# Recognition of an Actinosynnema anti-anti-sigma factor by a minibinder

The starting design is a helical minibinder of 79 residues that lies against an anti-anti-sigma factor from Actinosynnema.

Target: MRHHGRTPVVHVAGEVDLVSAPVLRGALDLALEHRPPVLVLDLREVRLLAVAGLAALTGACLRAGELTRLRVVATHHAVLRPLRVTALDRLVEVRPCLGEALAPF

Starting binder: MRGRLARWLRENGVRAIPVLLELIIEFYEEGLDLREARRKARRRLREAVPELSDEYIEELVELFAENYRAYRRRMRRAQ

Structure prediction before any mutation:
Amino acid sequence: MRHHGRTPVVHVAGEVDLVSAPVLRGALDLALEHRPPVLVLDLREVRLLAVAGLAALTGACLRAGELTRLRVVATHHAVLRPLRVTALDRLVEVRPCLGEALAPF
Amino acid sequence: MRGRLARWLRENGVRAIPVLLELIIEFYEEGLDLREARRKARRRLREAVPELSDEYIEELVELFAENYRAYRRRMRRAQ
Repeated sequence: MRHHGRTPVVHVAGEVDLVSAPVLRGALDLALEHRPPVLVLDLREVRLLAVAGLAALTGACLRAGELTRLRVVATHHAVLRPLRVTALDRLVEVRPCLGEALAPF
Repeated sequence: MRGRLARWLRENGVRAIPVLLELIIEFYEEGLDLREARRKARRRLREAVPELSDEYIEELVELFAENYRAYRRRMRRAQ
């Protein structure tokens, strides 16, 4: 987990599935602990965002509530399609690059 | 907004996420091949989220199939 100013950035790579999703959940819990205004999840290096990963994101949305905005950096179909099919892209803010995800509201 | 988010989750396609997880694990334990797993997933999704259109159910079935194939591959490597 990295910070850019006061915004935590969680970088993820590879496959997020039933085996690896608990690690993602833990990282998201840690990043949300101090209730930052924005949390960025960088998924550009993810090759598979499985349903278990979507469940981890949904849980993070619930924990974030109205206090933390979740932004996802993604450009690859392997990430964008699961978010669209499950309508999770309506709860998180999808951005094409880290710069836009870190931009002020 | 917390209440609005919880209601939204109950009333939208995100409700399918826990169902899909359950089916992947269950069908893997049953040893289903992809063709049979796909067929059963479609039936189970129609039962679990009947308010979704047939087109939407098919998109969820495709998501299921991609995840099921990947899960089987992952678990074979772990053995």

The binder's first, second and fourth helices cover a largely nonpolar surface, running from the target's Leu18 past Val51 and Leu62 to Val85 and Leu91. Salt bridges reach the target's Asp17, Arg81 and Arg84. All structures and binding effects described here come from calculation, not experiment.

Each variant is built on and compared with the best design so far, called the reference. Every replacement is in the binder.

## E66R

E66R weakens predicted binding. Glu66, on the binder's fourth helix, forms a salt bridge with the target's Arg81, whereas arginine finds no steady partner. The reversal probably trades attraction for repulsion between like charges.

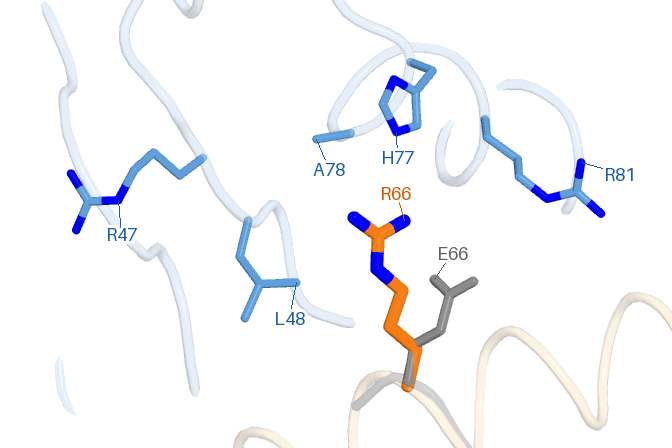
E66R near the target's Arg81, with the old side chain gray, the new one orange and target residues blue. Throughout, dashed lines are the polar contacts of just the one model drawn; the discussion ignores those that don't recur across predictions.

## L21F

With L21F, in the second helix, predicted binding is weaker. Phenylalanine touches the target's Leu18 and Ala52 just as leucine does, so the contacts offer no explanation. A rigid ring may fit here less comfortably than a branched chain.

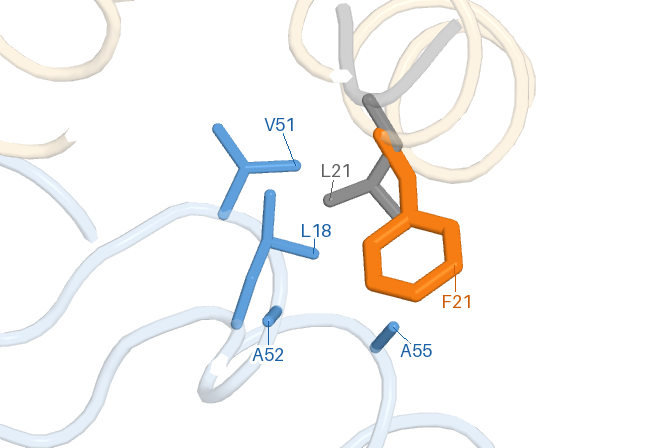
L21F with the target's Leu18, Val51, Ala52 and Ala55.

## L60F

Predicted binding is much weaker with L60F. Leucine, on the fourth helix, rests against the target's Val85. Phenylalanine reaches Thr86 as well, but the binder's Tyr56 stops packing against Val85. The large ring may unsettle its neighbors, and touching more of the target does not compensate.

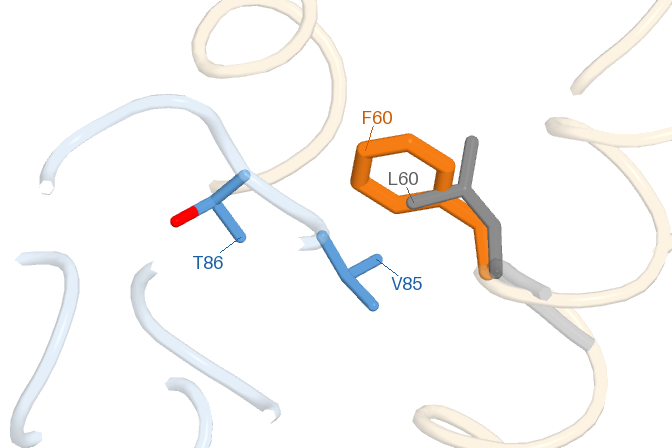
L60F beside the target's Val85 and Thr86.

## L63N

L63N greatly weakens predicted binding. Leu63 extends from the fourth helix to the target's Val51 and Pro82, and with asparagine the complex cannot be modelled reliably. A polar amide is probably a poor substitute between these nonpolar groups, which offer little to replace its hydrogen bonds with water.

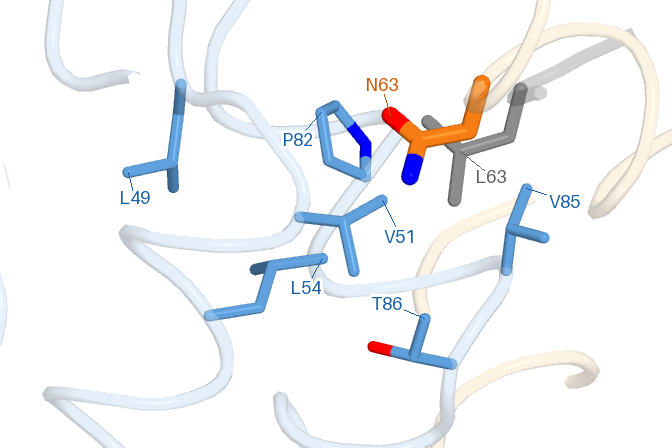
L63N laid onto the reference pose, near the target's Val51, Leu54, Pro82 and Val85.

## L20T

The L20T variant has weaker predicted binding. Both side chains meet the target's Val51 from the second helix. Threonine is shorter and carries a hydroxyl, so it plausibly covers the valine less well. It is also less inclined to form a helix.

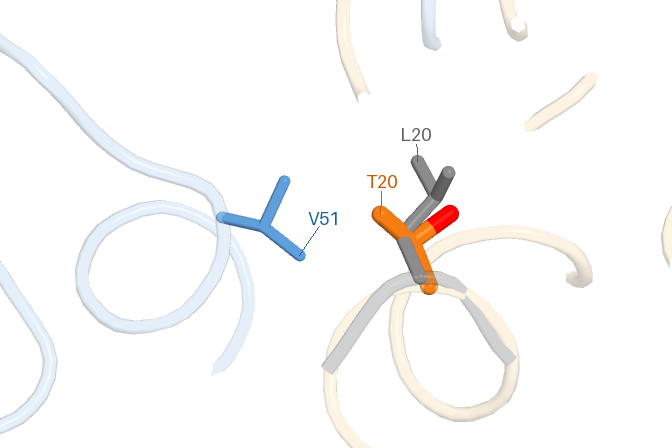
L20T next to the target's Val51.

## I25F, L60I and L63A

Together, I25F, L60I and L63A make predicted binding much weaker. The original residues touch the target at Leu18, at Val85, and at Val51 and Pro82, respectively, but the variant has no dependable placement. Shortening the binder's Leu63 could leave a gap, although the three effects cannot be separated.

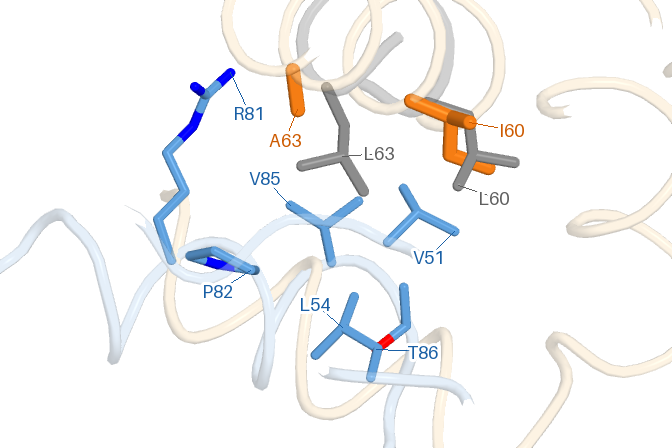
L63A and L60I laid onto the reference pose, near the target's Val51, Pro82, Val85 and Thr86.

## L63E

L63E leads to far weaker predicted binding. Glutamate keeps leucine's contact with the target's Pro82 and forms a salt bridge with Arg81, but it leaves Val51. Meanwhile the binder's Glu66 loses its own bridge to Arg81, and its Glu59 no longer rests on Val85. The charge pair has merely moved, apparently at the cost of nonpolar packing.

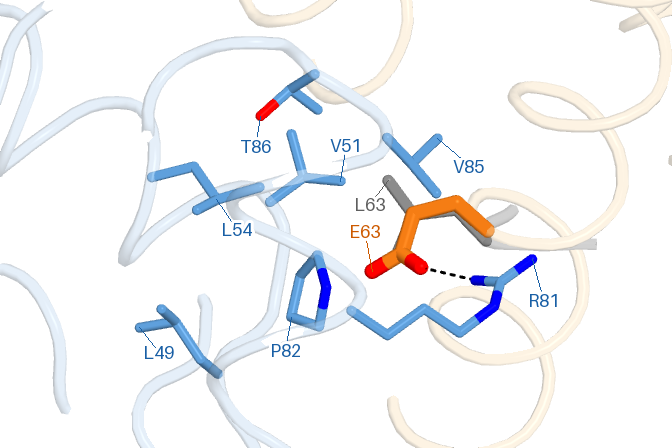
L63E among the target's Val51, Arg81 and Pro82.

## R74W

Predicted binding becomes much weaker with R74W. Arg74, late in the fourth helix, pairs with the target's Asp17 and lies against Val19. The tryptophan variant yields no trustworthy arrangement. Arginine seems suited to this loop because it combines a flexible hydrocarbon stem with a positive tip, and tryptophan has neither.

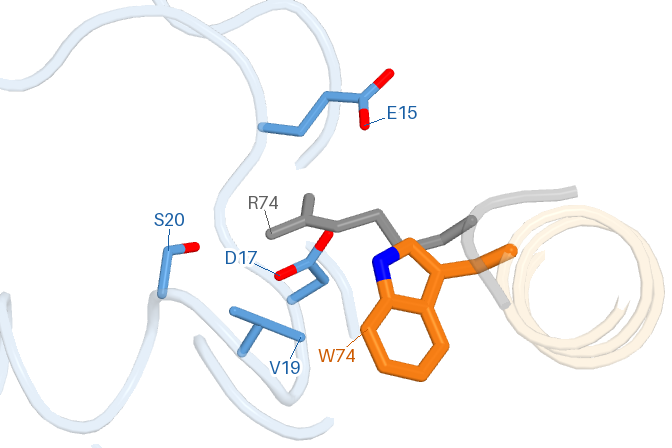
R74W near the target's Glu15, Asp17, Val19 and Ser20.

## N67I

For N67I, predicted binding is far weaker. Asn67, on the fourth helix, nestles against the target's Ala50 and Val51 and hydrogen-bonds to the Val51 backbone. With isoleucine, the binder's position is uncertain. This branched side chain cannot form hydrogen bonds and may also crowd the target's main chain.

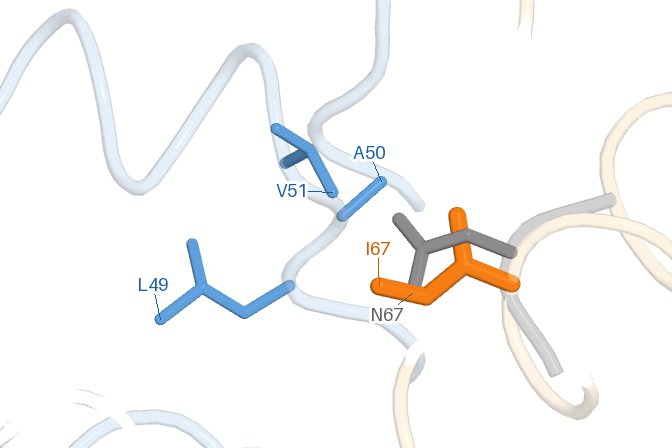
N67I beside the target's Leu49, Ala50 and Val51.

## A6D

A6D strengthens predicted binding, and the variant becomes the reference. Neither alanine nor aspartate at this first-helix position touches the target steadily. The binder's Ile24 gains contact with the target's Val51, but it does so in several weaker variants too. The contacts therefore leave the improvement unexplained.

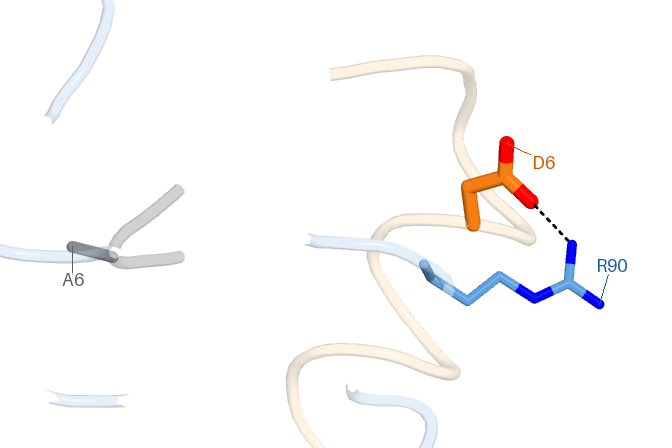
A6D and the target's Arg90, with the old binder laid onto the new pose.

## Y56K

Y56K leaves predicted binding essentially unchanged. In the current reference, this fourth-helix tyrosine lies against the target's Val85, whereas lysine hydrogen-bonds to that residue's backbone. One interaction seems to offset the other, and Tyr56 stays.

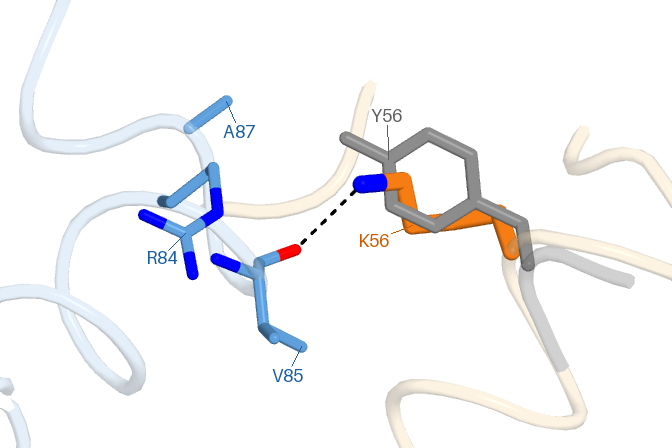
Y56K near the target's Arg84, Val85 and Ala87.

## N67S

With N67S, predicted binding is stronger, and the replacement joins A6D in the reference. Serine preserves the contacts with the target's Ala50 and Val51, including the backbone hydrogen bond. The binder's Leu63 gains packing against Val51 and Leu54, and its Arg73 pairs with the target's Glu15, although the bridge from binder Glu66 to Arg81 is lost.

A smaller side chain may let the helix settle closer. Alongside the isoleucine result, this suggests that the position needs a compact hydrogen-bonding group.

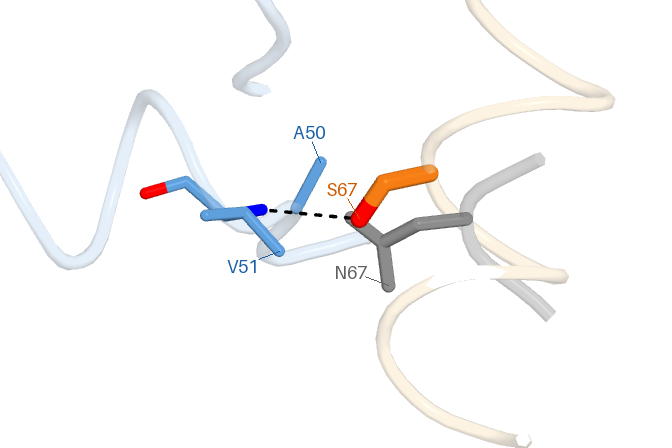
N67S beside the target's Ala50 and Val51.

## L9A, L60H and Y71H

Combining L9A, L60H and Y71H gives stronger predicted binding, and all three pass into the reference. Leu9, in the first helix, has no steady target contact at this stage, and alanine only grazes the target's Thr58. His60 settles on Val85 and Thr86, where leucine was by now just brushing Val85. His71, on the fourth helix, keeps tyrosine's contact with the target's Leu18. The binder's Tyr56 leaves Val85, and its Val14 loses a backbone hydrogen bond to Thr86.

No single replacement can take the credit. Histidine at position 60 reaches the same residues as phenylalanine did, so reach alone is no explanation. Its smaller, more polar ring may suit the site, or the other changes may accommodate it.

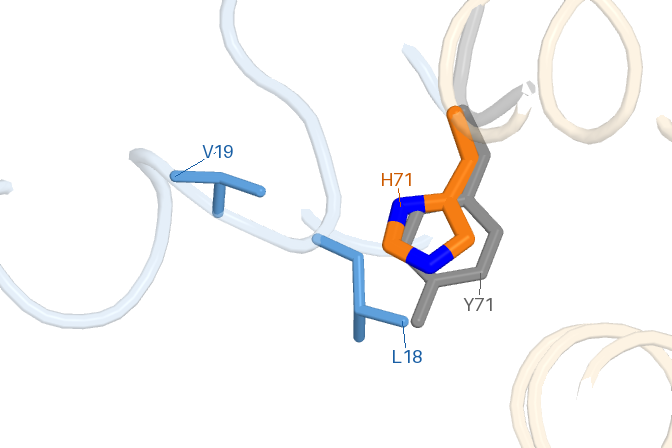
Y71H beside the target's Leu18 and Val19.

## P18G

Predicted binding is weaker after P18G. Neither residue at this second-helix position holds a steady contact with the target, so the cause is probably indirect. Proline restricts the backbone, and flexible glycine may leave the helix less well prepared for binding.

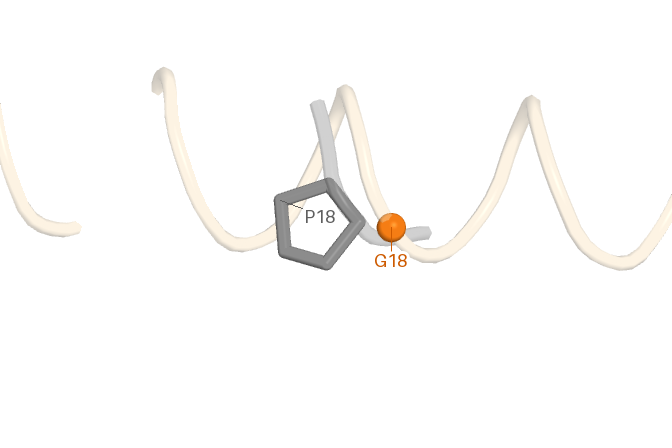
P18G, with no target residue close enough to be drawn.

## V14Y, I17Q and M75G

The variant carrying V14Y, I17Q and M75G shows much weaker predicted binding. On the second helix, Val14 sits against the target's Ala87, Leu88 and Leu91, while tyrosine meets Thr58 and Leu62 instead. Ile17 covers Leu54, Ala55, Thr86 and Leu88. Of these, glutamine keeps only Ala55, adding hydrogen bonds to its backbone and to Thr58. Glycine removes Met75's light touch on the target's Val19.

Lost packing against the target's leucines is a plausible cause, though no replacement is tested alone.

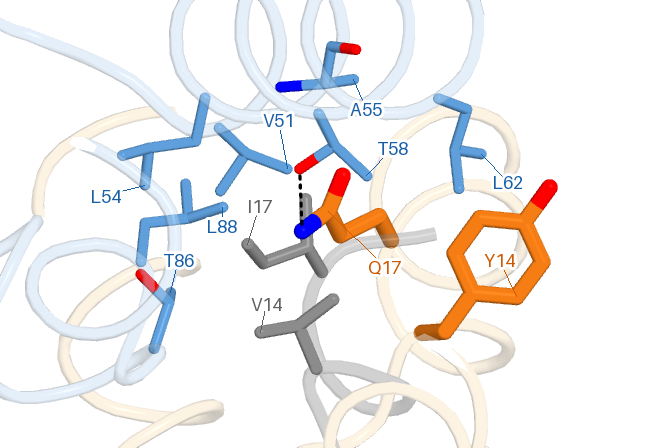
I17Q and V14Y near the target's Leu54, Ala55, Thr58, Leu62 and Leu88.

## L5K, L21Y and M75F

L5K, L21Y and M75F together weaken predicted binding greatly. In the first helix, leucine's packing on the target's Thr58 gives way to a hydrogen bond from lysine to the Gly65 backbone. Tyr21 adds the target's Leu18 and Ala55 to leucine's contact with Ala52, while Phe75 loses the faint contact with Val19. The result agrees with the earlier poor showing of a ring at position 21, but any of the three could be responsible.

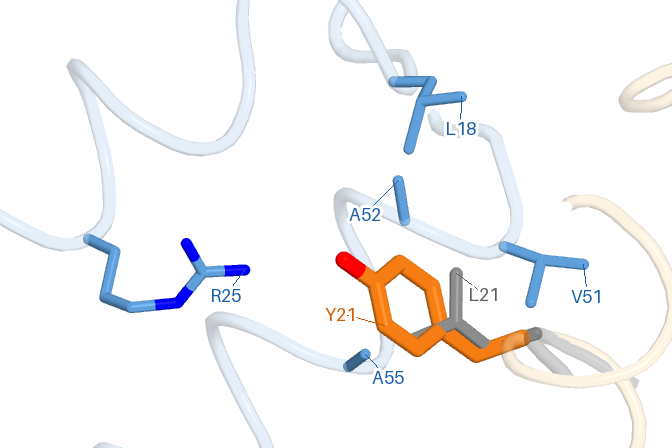
L21Y among the target's Leu18, Val51, Ala52 and Ala55.

## The resulting design

The best design carries A6D, L9A, L60H, N67S and Y71H. Its predicted binding is much stronger than that of the starting design, and its interface is modelled with confidence.

Final binder: MRGRLDRWARENGVRAIPVLLELIIEFYEEGLDLREARRKARRRLREAVPELSDEYIEEHVELFAESYRAHRRRMRRAQ

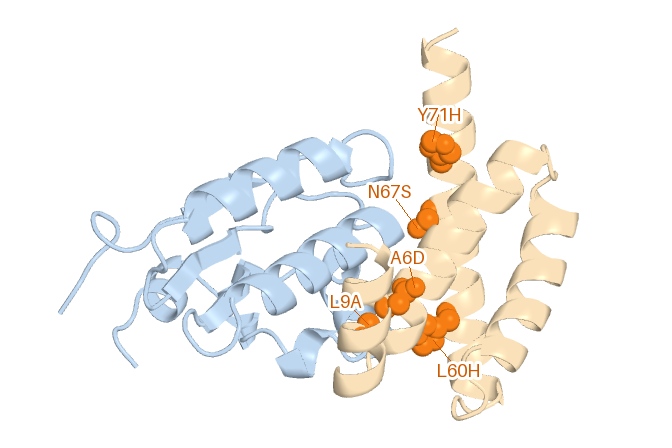
The final complex, with the target pale blue, the binder pale orange and side chains that differ from the start as orange spheres.

## What the target asks of a binder

The predictions favor aliphatic side chains over the target's nonpolar surface. The binder's Leu20 and Ile24 cover Val51, its Leu21 meets Ala52, and its Leu63 rests on Pro82 and Val85. Binder Val14, Ile17 and Trp8 lie across the patch formed by Leu54, Leu88 and Leu91, though their individual contributions are untested.

Polar groups are favored where they have a specific partner: a small hydrogen-bonding residue such as serine at binder position 67 for the Val51 backbone, and arginine at 74 for Asp17. Aspartate at 6 and proline at 18 are preferred without steady contact. Histidines at 60 and 71 are supported only in combination with Ala9.

The predictions argue against polar replacements at binder positions 20 and 63, phenylalanine at 21 or 60, isoleucine at 67, tryptophan at 74, and a positive charge at 66 facing the target's Arg81. An added hydrogen bond or salt bridge is not expected to make up for lost nonpolar packing at the center of the site.